The target is a family 8 glycosyl transferase from Streptococcus, possibly just one domain of it.

Target sequence: MEHLEFLIKALPDVHFHILAHTTFASQVVDLQRYLNVTIYPGFNRYNFENVLSKVDFYLDINHFNEIMNITQEIHNLGKPIFAFDNTSKDPTGGSQIFSSQTPETMVVAIKAYLNSLDK

Starting antibody Fv, numbered sequentially along each chain: VH: QVQLQESGPGLVKPSETLSLTCTVSGFSIRSDTWSWIRQPPGKGLEWIGYINRYGNTYFHSPLKSRVTISVDTSKNQFSLKLSSVTAADTAVYYCAKRGDDSGDYPFYLDALEYWGQGTLVTVSS VL: DIQMTQSPSSLSASVGDRVTITCRASENIYLYLAWYQQKQGKAPKLLLYAASILADGVPSRFSGSGSGTDYTLTISSLQPEDFATYFCQHFYGYERTFGQGTKLEIK

Every structure and outcome here is a computer prediction, not a laboratory measurement.

## Variant 1

We mutate F to K at position H:107 and Y to F at L:92, where H: and L: mark the antibody's heavy and light chains and unprefixed residues are the target's. H:F107 rests on V108, and L:Y92 on F6, K9 and A10.

The variant is predicted to bind worse, and its pose is uncertain. A charged lysine probably makes a poor partner for nonpolar V108.

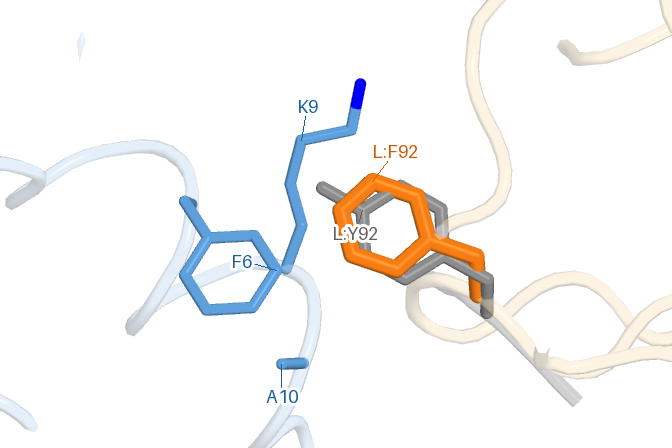
Y to F at L:92 near F6, K9 and A10, with the old side chain gray, the new one orange and target residues blue. Only one of the repeated predictions is pictured each time, with dashes for its possible hydrogen bonds; a bond that most other predictions lack is treated as absent in the text.

## Variant 2

Next come Y to D at H:54 and P to L at H:106, where the old residues only graze D13 and V108, respectively.

We expect a much weaker binder, and no reliable pose emerges. Aspartate may repel D13, or the loop may need proline's rigidity.

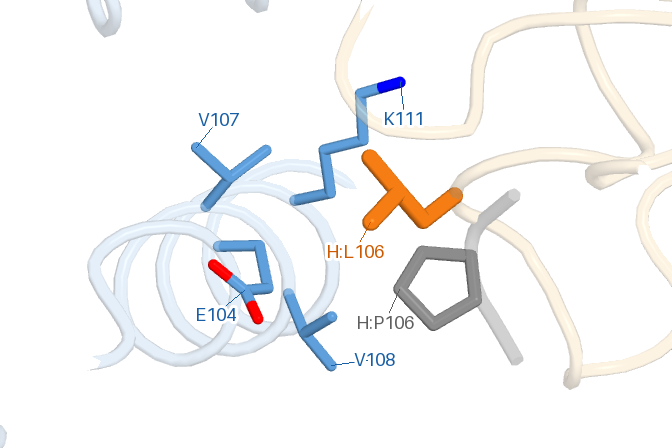
P to L at H:106, with E104, V107, V108 and K111.

## Variant 3

Now take D to F at H:101 and Y to H at L:30. The aspartate hydrogen-bonds to N115, and the tyrosine lies against F6.

This is predicted to bind better and becomes the best design so far. L:H30 stays on F6, joined by L:Y32, while H:F101 finds no consistent partner here. The contacts do not clearly explain the gain.

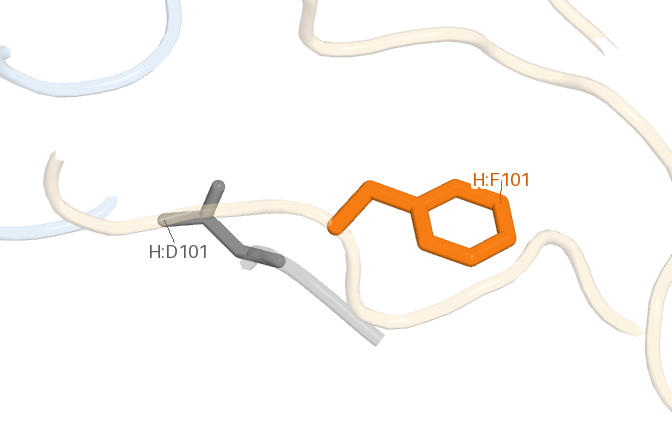
D to F at H:101, with the old binder overlaid on the new pose and no target residue near enough to draw.

## Variant 4

We try R to G at H:53, Y to S at L:92 and Y to L at L:94. The arginine bonds to N115 and D118, and L:Y92 covers F6, K9 and A10. L:Y94 packs against loop residues P12, Y34, L35 and N36, hydrogen-bonding to the latter two.

Predicted binding is far worse, with no dependable pose. Losing a salt bridge and both rings probably removes too much support.

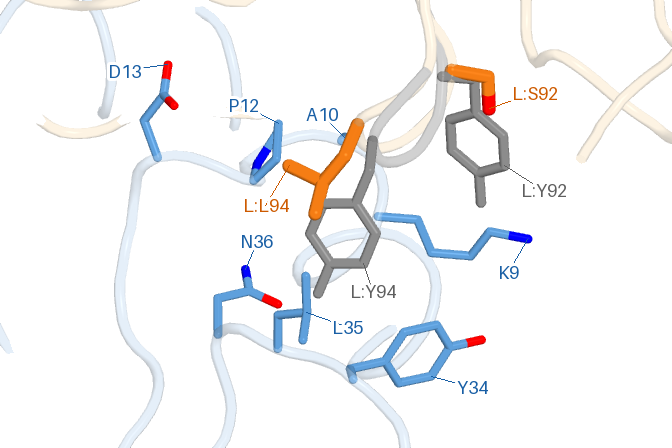
Y to L at L:94 and Y to S at L:92, overlaid on the earlier pose, with K9, A10, P12 and Y34 to N36.

## Variant 5

Here we have R to K at H:53, the partner of N115 and D118, and L to S at L:31, which has no regular contact.

The expected result is a stronger binder, so we keep both. Lysine retains the D118 salt bridge without the N115 hydrogen bond, and serine stays clear of the target. Positive charge seems sufficient at H:53, though the source of the gain is unclear.

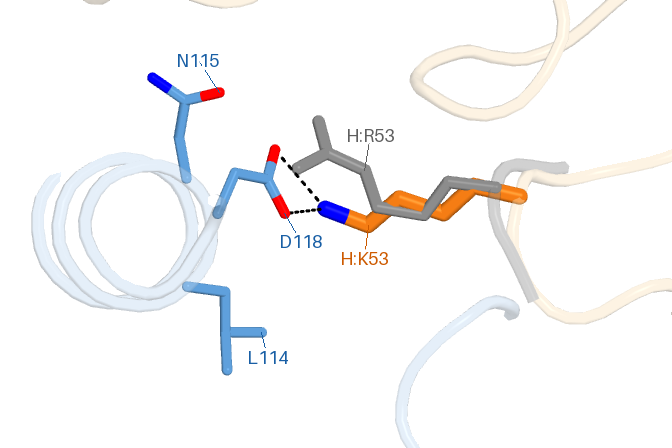
R to K at H:53, beside L114, N115 and D118.

## Variant 6

This variant combines D to H at H:32, Y to F at both L:92 and L:94, and R to N at L:96. H:D32 has no stable contact, and L:R96 brushes P12. The tyrosines sit on the F6 helix and the L35 loop, respectively.

It is predicted to bind better, and all four mutations carry forward. L:F92 preserves its packing. L:F94 packs on P12, Y34 and N36 without tyrosine's hydrogen bonds, while H:H32 and L:N96 make no lasting contact. The rings apparently matter more than their hydroxyls, though no single mutation can take credit.

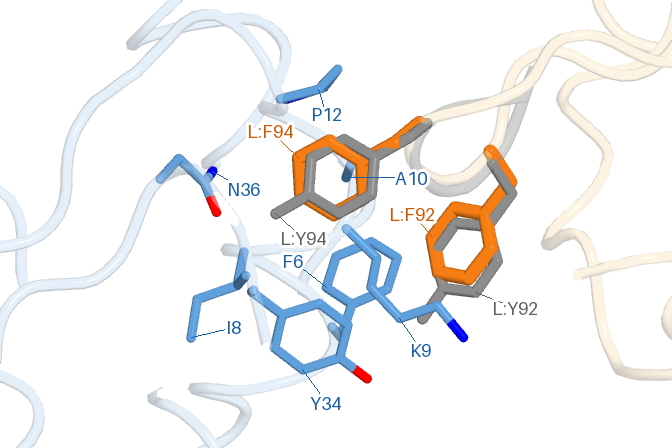
Y to F at L:92 and L:94, with F6, K9, A10, P12, Y34 and N36.

## Variant 7

We mutate S to R at H:31, which skims D118, and N back to R at L:96, which has no steady partner.

Predicted binding is about the same, so we keep neither. H:R31 engages nothing consistently and L:R96 grazes P12, while H:R98 gains a salt bridge to D13. Both mutated positions look peripheral.

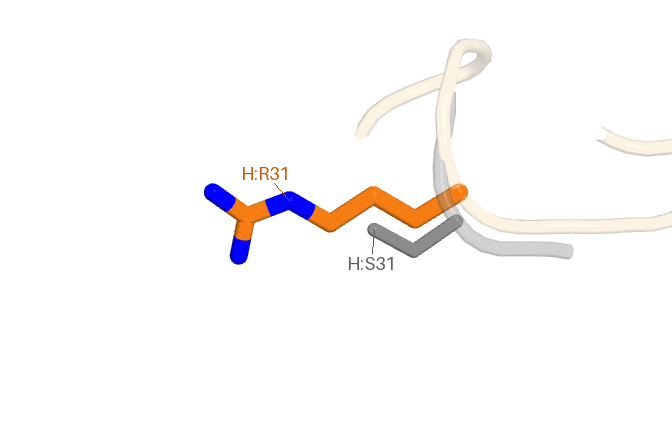
S to R at H:31, with no target residue near enough to draw.

## Variant 8

Consider E to I at L:27 and F to T at L:92. The glutamate forms a salt bridge with K9, and the ring covers F6, K9 and A10.

This should be a far weaker binder by prediction, and its pose is unresolved. Removing both the opposite charge and the broad ring probably loosens the hold on this helix.

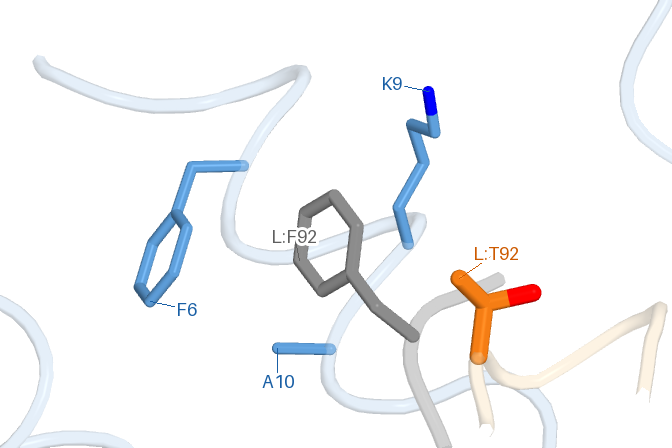
F to T at L:92, overlaid on the earlier pose, with F6, K9 and A10.

## Variant 9

The mutations are Y to R at H:54, which brushes D13 and L114, and Y to F at L:32, which rests on F6 and A10.

Expected binding is essentially unchanged, and the best design so far stands. H:R54 merely grazes D13 and D56, and L:H30 gains a hydrogen bond to E104. L:F32 packs as before, suggesting the hydroxyl is dispensable.

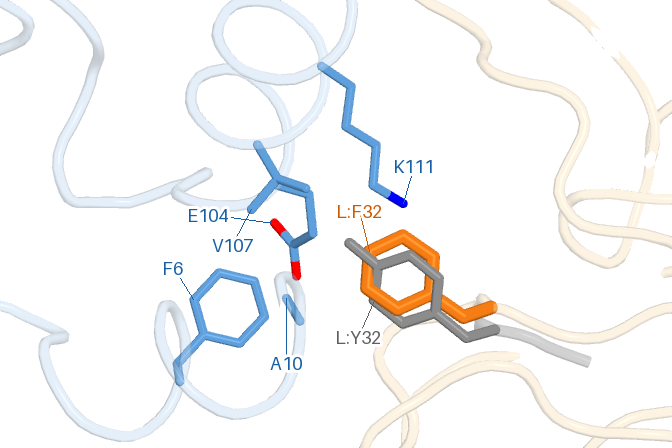
Y to F at L:32, with F6, A10, E104, V107 and K111.

## Variant 10

We try Y to W at H:50, F to L at H:101 and F to V at L:94. H:Y50 hydrogen-bonds to D13, H:F101 now lies against K111, A112 and N115, and L:F94 covers P12, Y34 and N36.

The variant is predicted to bind much worse. Tryptophan trades the D13 bond for packing on P12, and H:Y58 loses its hydrogen bond to P12's backbone. Leucine and valine hardly reach the target, probably being too small to replace the rings.

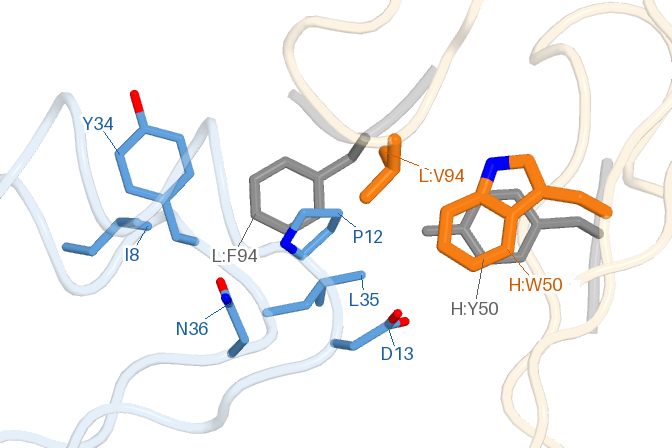
F to V at L:94 and Y to W at H:50, with P12, D13, Y34, L35 and N36.

## Variant 11

Next are D to Q at H:110, which forms a salt bridge with K111, and F to I at L:94, on P12, Y34 and N36.

A much weaker binder is expected. Neutral glutamine loses K111, isoleucine packs only on L35, and the hydrogen bonds from H:Y50 and H:Y58 disappear. Both charge and ring shape may matter. The H:R98 bridge to D13 reappears without compensating.

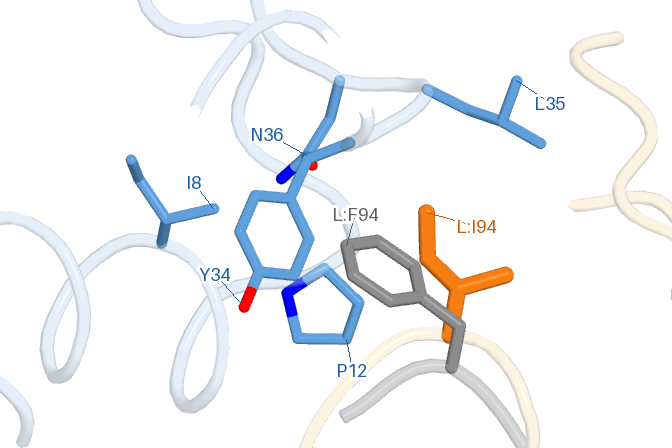
F to I at L:94, with I8, P12, Y34, L35 and N36.

## Variant 12

Take F to M at H:107, G to E at L:93 and F to Y at L:94. H:F107 touches V108, the glycine makes a backbone-to-backbone hydrogen bond with K9, and L:F94 covers P12, Y34 and N36.

The prediction is for worse binding. Methionine loses V108, glutamate only brushes K9 and P12, and tyrosine packs on L35 alone. Glycine may permit a close backbone approach that a side chain disturbs.

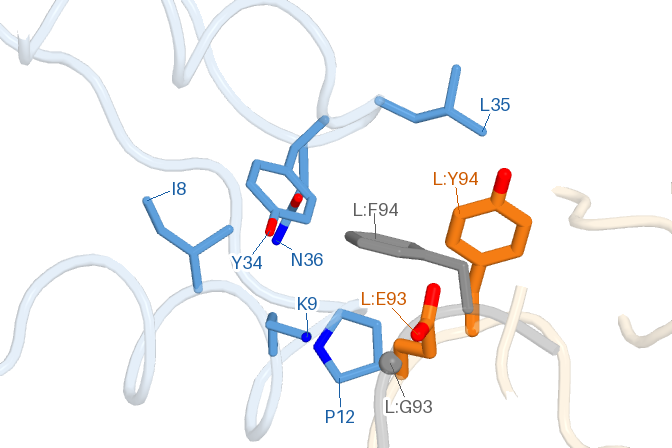
F to Y at L:94 and G to E at L:93, with K9, P12, Y34, L35 and N36.

## Variant 13

We combine Y to R at H:54, L to S at H:109 and F to Y at L:94. H:Y54 skims D13 and L114, H:L109 has no regular contact, and L:F94 sits on P12, Y34 and N36.

This is expected to be a stronger binder and becomes the best design so far. H:R54 forms a salt bridge with D56, and H:S109 grazes K111. L:Y94 packs on P12 and L35, hydrogen-bonding to L35's backbone. H:F101 and H:P106 also settle onto V108. The arginine and tyrosine each appeared earlier without an improvement, so their benefit may depend on context, perhaps a loop reshaped by the serine.

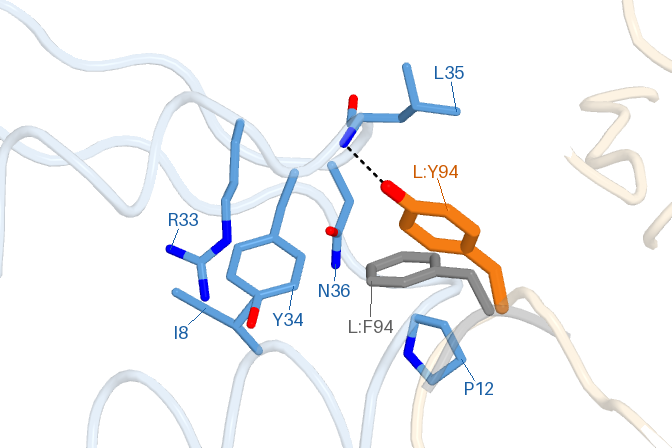
F to Y at L:94, with P12, R33, Y34, L35 and N36.

## Variant 14

On the heavy chain we mutate Y to P at H:50, F to L at H:101, F to W at H:107 and D to S at H:110. The old residues engage, respectively, D13, the helix from V108 to N115, V108 itself and K111.

Predicted binding is far worse. Tryptophan still covers V108, but the other replacements lose their partners. Those combined losses probably outweigh the extra contacts L:Y94 makes with Y34 and N36.

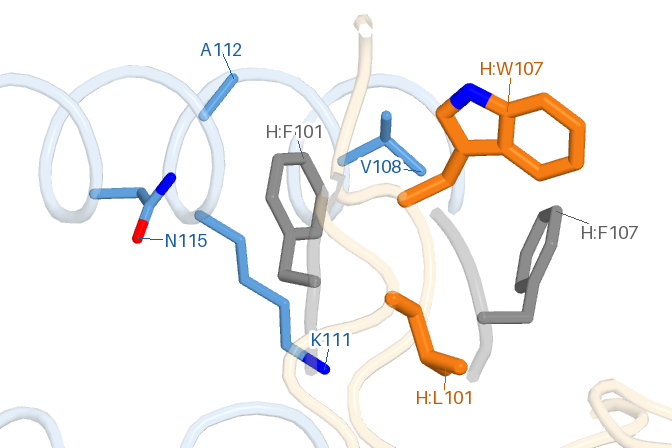
F to L at H:101 and F to W at H:107, with V108, K111, A112 and N115.

## Variant 15

Here we pair I to V at H:29, which has no steady contact, with Y to E at L:94, which touches P12 and L35.

The variant is predicted to bind worse. H:V29 stays off the target. Glutamate keeps the L35 backbone bond and packs on Y34 and L35, but leaves P12. Elsewhere, H:F101 loses much of its packing. A charged side chain probably suits this pocket less than a ring does.

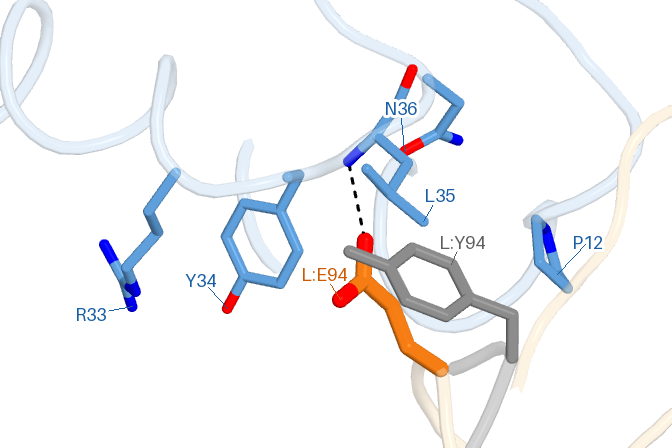
Y to E at L:94, with P12, R33, Y34, L35 and N36.

## What this target wants

Variant 13 is the best overall, with a confidently modelled interface, and is predicted to bind far better than the starting antibody.

Final sequence: VH: QVQLQESGPGLVKPSETLSLTCTVSGFSIRSHTWSWIRQPPGKGLEWIGYINKRGNTYFHSPLKSRVTISVDTSKNQFSLKLSSVTAADTAVYYCAKRGDFSGDYPFYSDALEYWGQGTLVTVSS VL: DIQMTQSPSSLSASVGDRVTITCRASENIHSYLAWYQQKQGKAPKLLLYAASILADGVPSRFSGSGSGTDYTLTISSLQPEDFATYFCQHFFGYENTFGQGTKLEIK

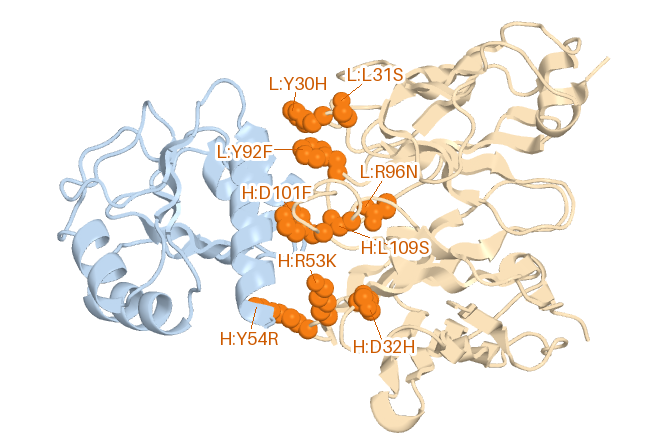
The final complex, with the target pale blue, the binder pale orange and side chains that differ from the start as orange spheres.

The predictions favor aromatic rings on the target's helices: L:92 over F6, K9 and A10, with L:30 and L:32 alongside, and H:101 and H:107 on the V108 helix. They also favor Y or F at L:94, against P12 and the L35 loop.

Around these rings, they favor complementary charges: acids at L:27 and H:110 for K9 and K111, and bases at H:53 and H:54 for D118 and D56. H:Y50 and H:N52 supply hydrogen bonds to D13, and L:G93 meets the backbone of K9.

Because the mutations come in groups, individual effects remain inferences. Still, the predictions argue against replacing the central rings with small, aliphatic or charged side chains, neutralizing the salt bridges, or giving up H:Y50 or L:G93.